Target: Desulfoferrodoxin, from Rikenellaceae, MKKLYAAMAFLLVASVALANKTSVQIDAPEKVKKGKEVTVIIKVFHKGNSKMHHTNWVTLALDGKVVQRWEYSKHALPKSENFTLEYKFVPKENTSVTVQGNCNLHGSQGPIMTMIAVE
Starting binder, a 78-residue minibinder: SRRRRLQQQQLQEEVDQFLANMDNMSPEQVRLILEKFMRAVDAGGLSSEVFRKYREAFKRAQEYLREQEQQQQQQQAA

Predicted structure:
């Protein structure tokens, strides 16, 4: 009985930890004319938005260089557990866009990249 | 130059082989390879053809990962 409860508790803890990482999606054009402004839409997903358990940062990098960071805290939570961010820029050449979000307790589901061709 | 052309060909072949084998990889292996590809893209210097191949690879692999995460979340919710 005790060994069964320990195995069940282990599985339950592992399942919760995996489910609670912050993930992101990027919506951006695949191509843009040179000189035109691009709007990058970032969708941030997390289960929970409390002082103890929330997304605490999101970064956006262009060609591997972080150009924007959003930070949250227990005193300044995101507006909701799932939310949208926006970043605008004018790409001069083919550009990679990398976005990552992080949960203060469970971390990040990992970076996501999209690539914009400049014509 | 011949060296730059050979480097671009090697990148194309690596991406093609990844996509051909992705279905046999764990999500963690896919994530590690994508992070390697991210570094290659961020280093710059890609031909238009190689840039397009990476863009397709990220689209397909990141969708695969998203589907795997949804399956895990459904199992946890049940």
């Amino acid at each position: 009985m005790k060994k069964l409860y320990a195995a069940m508790a282990f599985l339950l803890v592992a399942s919760v930890a995996l489910a609670n990482k912050t993930s992101v999606q990027i919506d951006a054009p695949e191509k843009v004319k040179k000189g035109k402004e691009v709007t990058v839409i970032i969708k941030v997903f997390h289960k929970g938005n409390s002082k103890m358990h929330h997304t605490n940062w999101v970064t956006l990098a262009l060609d591997g260089k972080v150009v924007q960071r959003w930070e949250y805290s227990k005193h300044a939570l995101p507006k909701s557990e799932n939310f949208t961010l926006e970043y605008k820029f004018v790409p001069k050449e083919n550009t990679s866009v990398t976005v990552q979000g992080n949960c203060n307790l469970h971390g990040s589901q990992g970076p996501i990249m999209t690539m914009i061709a400049v014509e | 130059s011949r060296r730059r052309r050979l480097q671009q060909q090697q990148l194309q072949e690596e991406v093609d082989q990844f996509l051909a084998n992705m279905d046999n990889m764990s999500p963690e292996q896919v994530r590690l390879i994508l992070e390697k590809f991210m570094r290659a893209v961020d280093a710059g210097g890609l031909s238009s053809e190689v840039f397009r191949k990476y863009r397709e690879a990220f689209k397909r692999a990141q969708e695969y990962l998203r589907e795997q995460e949804q399956q895990q979340q459904q199992q946890q919710a049940a």

Every structure and every binding effect below is computed, not measured: plausible, perhaps, but only a prediction.

## Design 1: Q76Y

Q76Y is predicted to render the binder neither more nor less potent at binding the target, so the reference stays as it is. Residue 76 sits near the end of the binder's helix 3. In the starting binder, Gln76 only grazes the target's Leu18 and Ala19, and Tyr76 makes no lasting contact at all. Elsewhere, the binder's Glu35 now touches the target's Pro111, while Arg55 no longer lies against the target's Glu30. Little contact is at stake here, which probably explains the flat result.

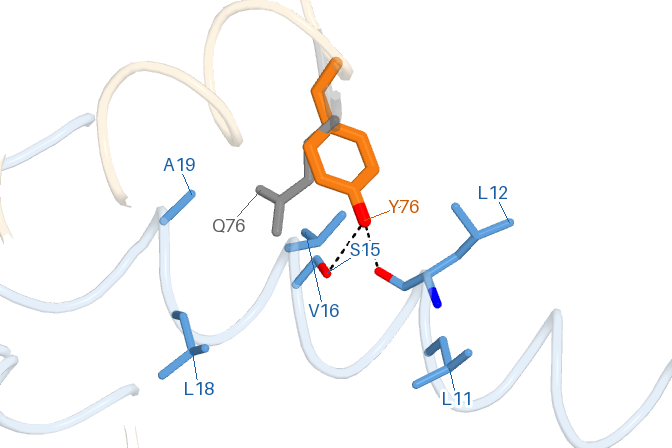
Close-up of Q76Y, with the old side chain in gray, the new one in orange and the target's residues, Leu11, Leu12, Ser15, Val16, Leu18 and Ala19, in blue. Dashes in these pictures mark polar contacts in a single prediction; the description keeps to bonds found in a majority of the models.

## Design 2: F58W

Versus the reference, the F58W variant is probably a far weaker binder, and it is not kept. Phe58 is in the middle of helix 3, where its ring rests against two target methionines, Met113 and Met115. With Trp there, the model finds no placement it trusts, so there are no new contacts to compare. Trp is also aromatic and hydrophobic, so the likelier problem is size: the larger side chain may not fit in this spot.

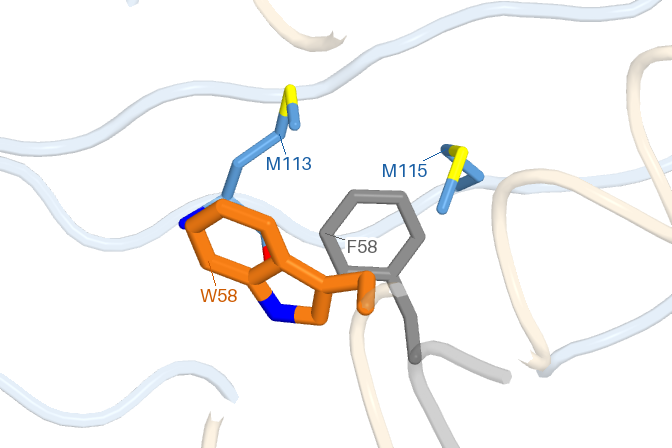
Close-up of F58W, with the target's Met113 and Met115.

## Design 3: M38Y

With M38Y in place, predicted binding falls sharply, and the reference keeps its Met. Met38, on helix 2, lies along the target's Pro111, Ile112 and Met113. The Tyr38 version has no reliable pose, so what replaces those contacts is unknown. One possible reason is that a flexible Met side chain can adapt to this surface in a way that a rigid aromatic ring can't.

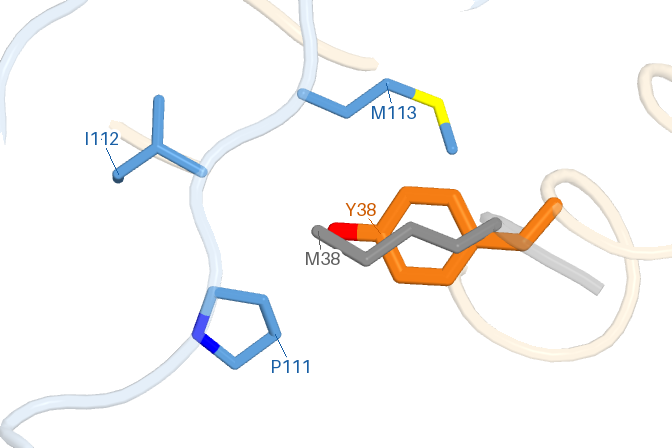
Close-up of M38Y, with the target's Pro111, Ile112 and Met113.

## Design 4: F51W

F51W seems to enhance the predicted affinity, so Trp51 is carried forward into the new reference. Position 51 is on helix 3, and the Phe there sits against the target's Asn94, Met115, Ile116 and Ala117. Trp51 touches the same four residues. The list of neighbors doesn't change, so the gain may come from the larger aromatic surface that Trp lays over them. There are small shifts elsewhere too: Glu35 picks up contact with the target's Pro111, and Arg55 stops resting against Glu30, although its hydrogen bond to that residue's backbone remains.

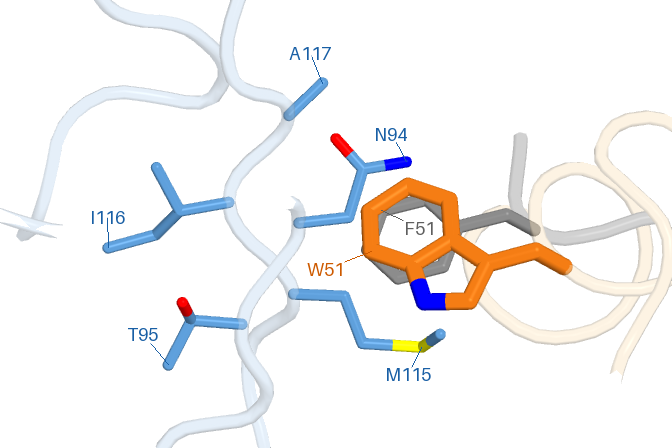
Close-up of F51W, with the target's Asn94, Thr95, Met115, Ile116 and Ala117.

## Design 5: V15G, M38R, A40Q and F58I

In the variant with V15G, M38R, A40Q and F58I, the interaction with the target is predicted to be strengthened, and all four mutations join the reference. Positions 15 (helix 1) and 40 (helix 2) have no steady target contact before or after.

The visible changes are at the other two. Arg38 gives up Met38's contact with the target's Ile112 but stays against Pro111 and Met113, and its side chain adds a hydrogen bond to the backbone of Pro111. Ile58 keeps Met113 and loses Met115. Nearby, Glu69 gains packing against the target's Gln109, while Glu35 loses Pro111 and the contacts of Tyr54 with Met115 and Arg66 with Gln25 fade. The new hydrogen bond is a plausible contributor, but the four mutations were never separated, so none can claim the gain.

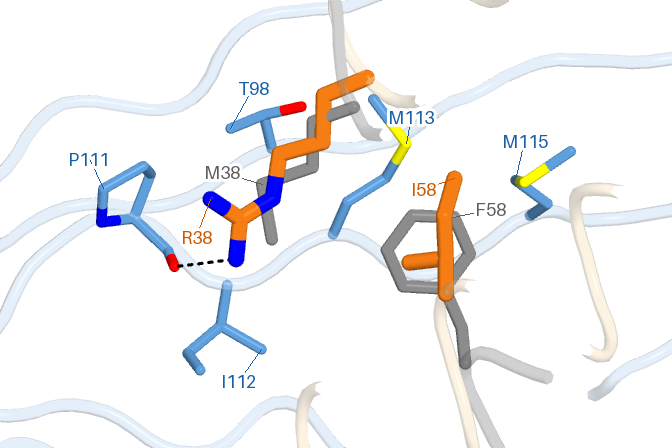
Close-up of M38R and F58I, with the target's Thr98, Pro111, Ile112, Met113 and Met115.

## Design 6: Q73R

Q73R is expected to render the binder neither more nor less potent at binding the target, and the reference keeps Gln73. This residue is toward the end of helix 3, where Gln73 makes only slight contact with the target's Ala19. Arg73 swaps that for an equally slight contact with the target's Gln109. Trading one marginal touch for another probably changes little.

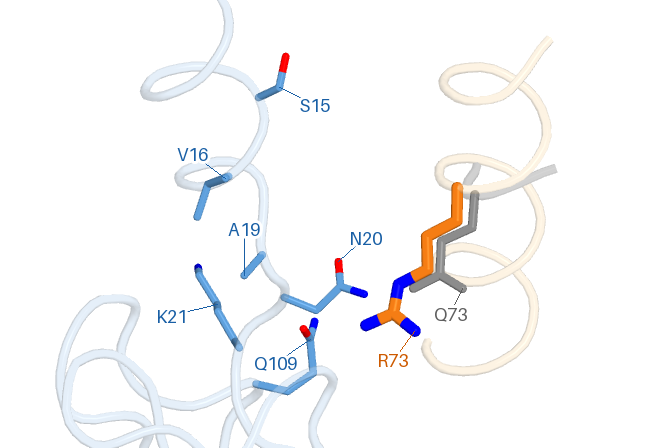
Close-up of Q73R, with the target's Ser15, Val16, Ala19, Asn20, Lys21 and Gln109.

## Design 7: D23Q, D42Q, W51R and Q62L

Versus the reference, the variant with D23Q, D42Q, W51R and Q62L is probably a much weaker binder, so none of the four is kept. Asp23, on helix 1, has no steady contact to lose. The other three do.

Asp42, on helix 2, sits against the target's Asp63 and Gly64 and hydrogen-bonds to Gly64's backbone and to Ser96. Trp51 covers Asn94, Met115, Ile116 and Ala117. Gln62, on helix 3, touches Ile112 and hydrogen-bonds to the backbone of Met113. All of these contacts disappear, and the binder is modelled in a different pose. Putting a charged Arg where Trp met a largely hydrophobic patch is a likely problem, but the design can't show which mutation does the damage.

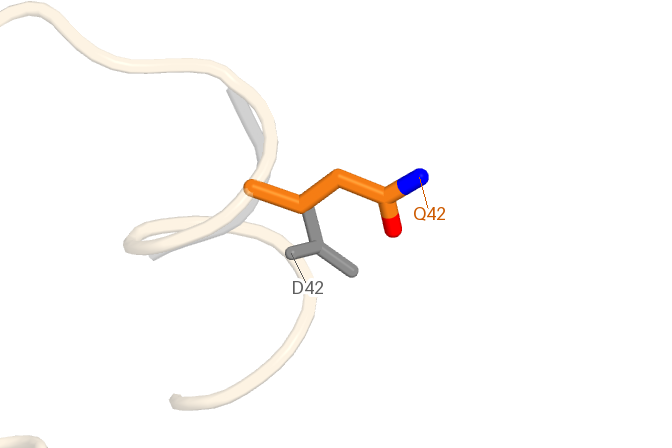
Close-up of D42Q, with the old binder laid onto the new pose and no target residue close enough to be drawn.

## Design 8: A78L

With A78L in place, predicted binding stays level, and the reference is unchanged. Residue 78 is the binder's last, in the loose tail after helix 3. Neither Ala78 nor Leu78 holds a steady contact with the target. A larger hydrophobic side chain probably can't help if it has nothing to settle against.

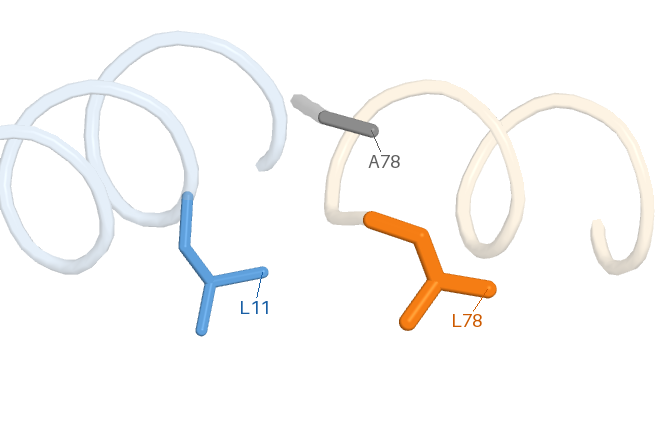
Close-up of A78L, with the target's Leu11.

## Design 9: R55K

R55K seems to leave the predicted affinity intact, and Arg55 stays in the reference. On helix 3, Arg55 hydrogen-bonds to the backbone of the target's Glu30 and lies against Met115. Lys55 keeps both contacts and adds two more: a salt bridge with Glu30 and a hydrogen bond to the backbone of Met115. On paper that looks like an improvement, yet the prediction doesn't move. Both side chains are long and positively charged, so they may simply do the same job.

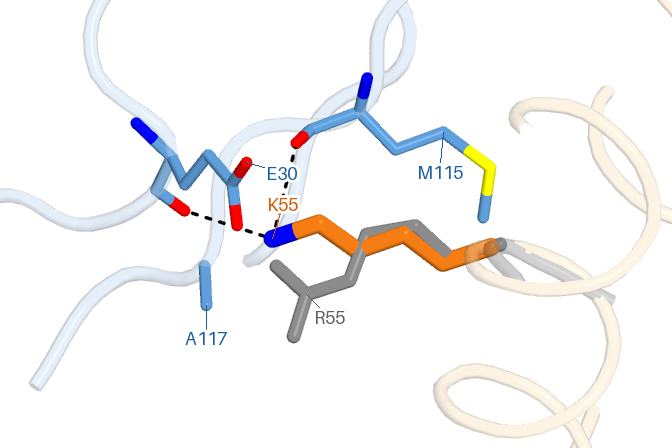
Close-up of R55K, with the target's Glu30, Met115 and Ala117.

## Design 10: R66E

In the R66E variant, the interaction with the target is predicted to be greatly weakened, and the mutation is dropped. Arg66 is on helix 3 and has only a slight contact with the target's Gln25 in the reference. Glu66 has no steady contact, and the whole binder is modelled in a different pose. Losing one faint contact doesn't account for so large a drop. The mutation does reverse the charge, which may matter beyond that contact, but the contacts themselves leave the result unexplained.

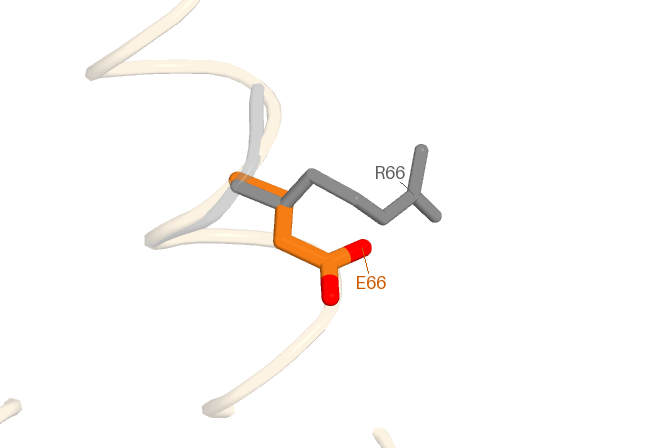
Close-up of R66E, with the old binder laid onto the new pose and no target residue close enough to be drawn.

## Design 11: D42L

D42L is predicted to render the binder neither more nor less potent at binding the target, and the reference keeps Asp42. Leu42 loses the hydrogen bonds to Ser96 and to Gly64's backbone, along with the contact with Gly64. It still touches the target's Asp63 and now reaches Met113.

The surroundings adjust as well. Trp51 gains Thr95 and loses Ala117, Arg55 moves its hydrogen bond from the backbone of Glu30 to that of Met115 while resting against Glu30, and Lys59 loses its salt bridge with Glu30. The new hydrophobic contact with Met113 may offset the lost polar ones.

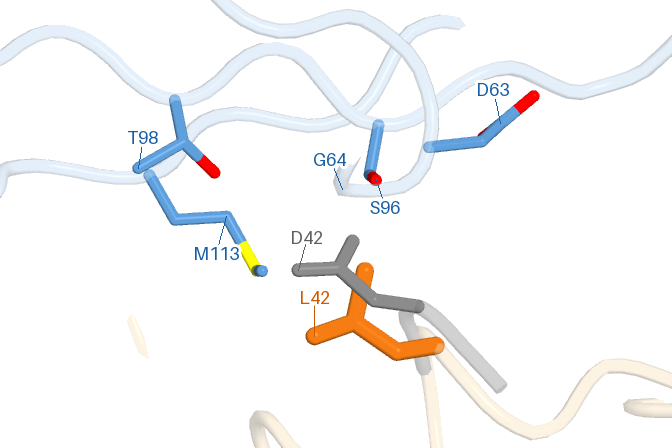
Close-up of D42L, with the target's Asp63, Gly64, Ser96, Thr98 and Met113.

## Design 12: R38Y, D42T, W51D and Y54F

Versus the reference, the variant with R38Y, D42T, W51D and Y54F is probably a far weaker binder, and nothing is carried forward. Three of these positions, 38, 42 and 51, hold major contacts in the reference, while Tyr54, on helix 3, only brushes the target's Met115. The model gives no dependable pose, so the fate of each contact is unknown. Asp51 looks like a poor match, since it puts a small, charged side chain where a broad aromatic one met Met115, Ile116 and Ala117. Even so, the blame can't be divided among the four.

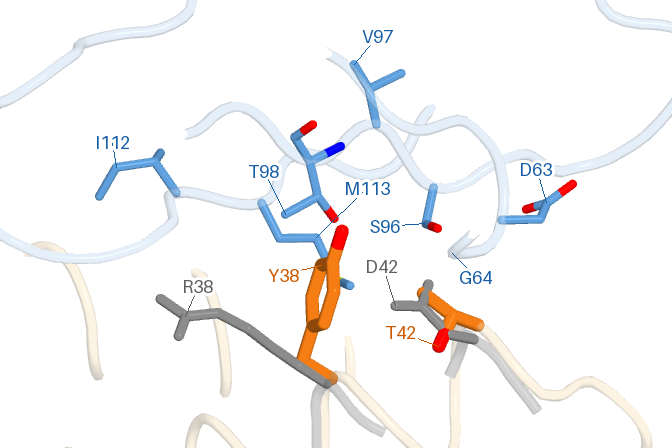
Close-up of D42T and R38Y, with the variant laid onto the earlier design's pose and the target's Asp63, Gly64, Ser96, Val97, Thr98, Ile112 and Met113.

## Design 13: D42R, R55N, E69S and A77F

With D42R, R55N, E69S and A77F in place, predicted binding falls steeply, and the reference stands. Asp42 loses its contacts with Asp63, Gly64 and Ser96, Arg55 its contacts with Glu30 and Met115, and Glu69, on helix 3, its hydrogen bond and packing with the target's Gln109. Ala77, near the end of helix 3, had no steady contact, and Phe77 finds none. The pose is different again. D42R places a positive charge where a negative one was accepting company from Gly64 and Ser96, which may hurt, but the mutations are not tested apart.

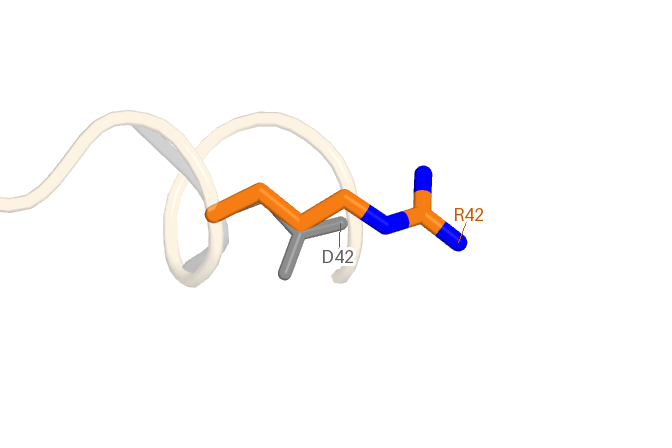
Close-up of D42R, with the old binder laid onto the new pose and no target residue close enough to be drawn.

## Design 14: I58K

I58K seems to diminish the predicted affinity severely, so Ile58 stays. In the reference, Ile58 rests against the target's Met113. With Lys58 the model has no pose it trusts, so the new contacts can't be read. As a single mutation, though, this is a clean test of the position. A charged side chain is probably a poor partner for a hydrophobic methionine.

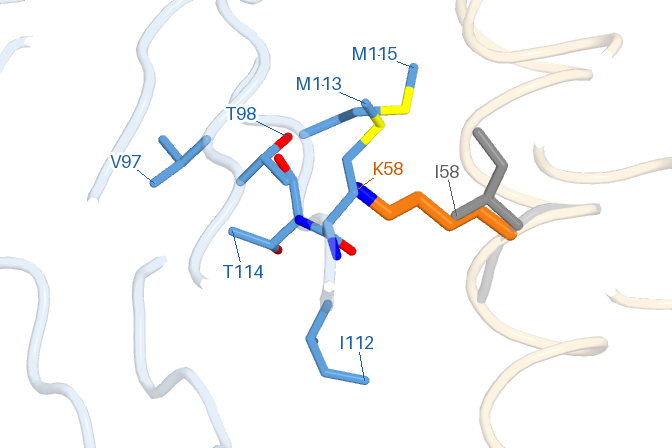
Close-up of I58K, with the variant laid onto the earlier design's pose and the target's Val97, Thr98, Ile112, Met113, Thr114 and Met115.

## Design 15: R38M, D42F, W51F and Y54F

In the variant with R38M, D42F, W51F and Y54F, the interaction with the target is predicted to be weakened, and the reference is kept. Most contacts survive. Met38 still touches Pro111 and Met113 but lacks Arg38's hydrogen bond. Phe42 keeps Asp63 and Gly64 and adds Met113, but loses both of Asp42's hydrogen bonds. Phe51 meets the same four residues as Trp51, and residue 54 still only skims Met115. The lost hydrogen bonds and the smaller ring at 51 are all candidates, and this design can't choose between them.

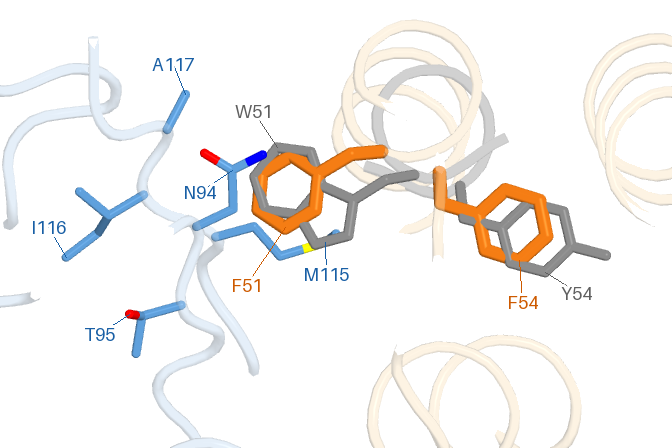
Close-up of W51F and Y54F, with the target's Asn94, Thr95, Met115, Ile116 and Ala117.

## Design 16: R38P, I58M, Q62E and Q73I

R38P, I58M, Q62E and Q73I together are predicted to render the binder far less potent at binding the target, and none is adopted. The reference uses Arg38 against Pro111 and Met113, Ile58 against Met113, and Gln62 against Ile112 and the backbone of Met113. Gln73 adds only a faint touch on Ala19. No trustworthy pose emerges, so the new contacts are unknown. R38P is a strong suspect, because proline tends to disrupt helices and residue 38 is in one, but that remains an inference.

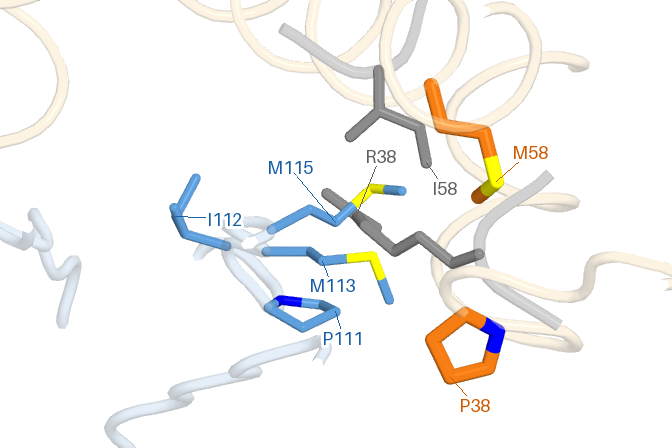
Close-up of R38P and I58M, with the variant laid onto the earlier design's pose and the target's Pro111, Ile112, Met113 and Met115.

## The final design

The best design overall is the reference from Design 5, which carries F51W plus V15G, M38R, A40Q and F58I. It is predicted to bind better than the starting binder.

Final binder: SRRRRLQQQQLQEEGDQFLANMDNMSPEQVRLILEKFRRQVDAGGLSSEVWRKYREAIKRAQEYLREQEQQQQQQQAA

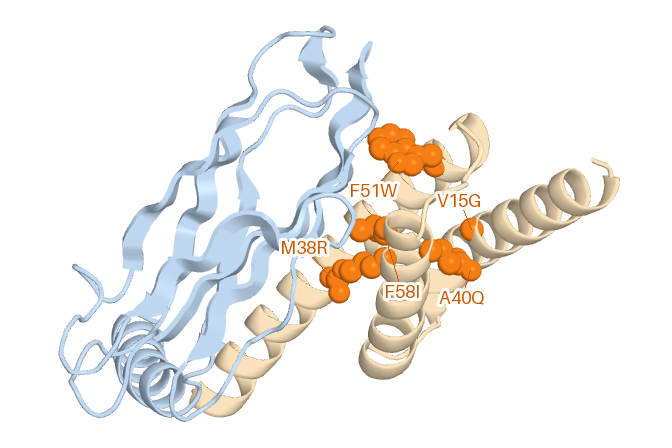
The whole final complex, with the target in pale blue, the binder in pale orange and the side chains that differ from the start shown as orange spheres.

## What this target wants from a binder

The predictions favor a binder that covers the hydrophobic strand around Met113, Met115, Ile116 and Ala117 and adds polar contacts around its edges.

Position 51 has the clearest positive lesson: a broad aromatic side chain, with Trp favored over Phe. Arg and Asp there appear only in failed combinations. Position 58 wants a hydrophobic side chain that isn't too large. Phe and Ile both work, while Trp and Lys each fail alone.

At position 38, Met and Arg both appear in workable designs, and Arg adds a hydrogen bond to Pro111's backbone. Tyr fails alone, and Pro fails in company. Position 42 is more forgiving than its hydrogen bonds suggest, since Leu alone matches Asp, whereas Gln, Thr, Arg and Phe appear only in weaker combinations.

At position 55, a long positive side chain suits Glu30 and Met115, and Arg and Lys look interchangeable. Arg66 is best left alone, as R66E is costly for reasons the contacts don't show. Gln62, Lys59 and Glu69 supply polar contacts worth keeping, though no design tests them singly. Changes at 73, 76 and 78, near the binder's tail, have little predicted effect on their own.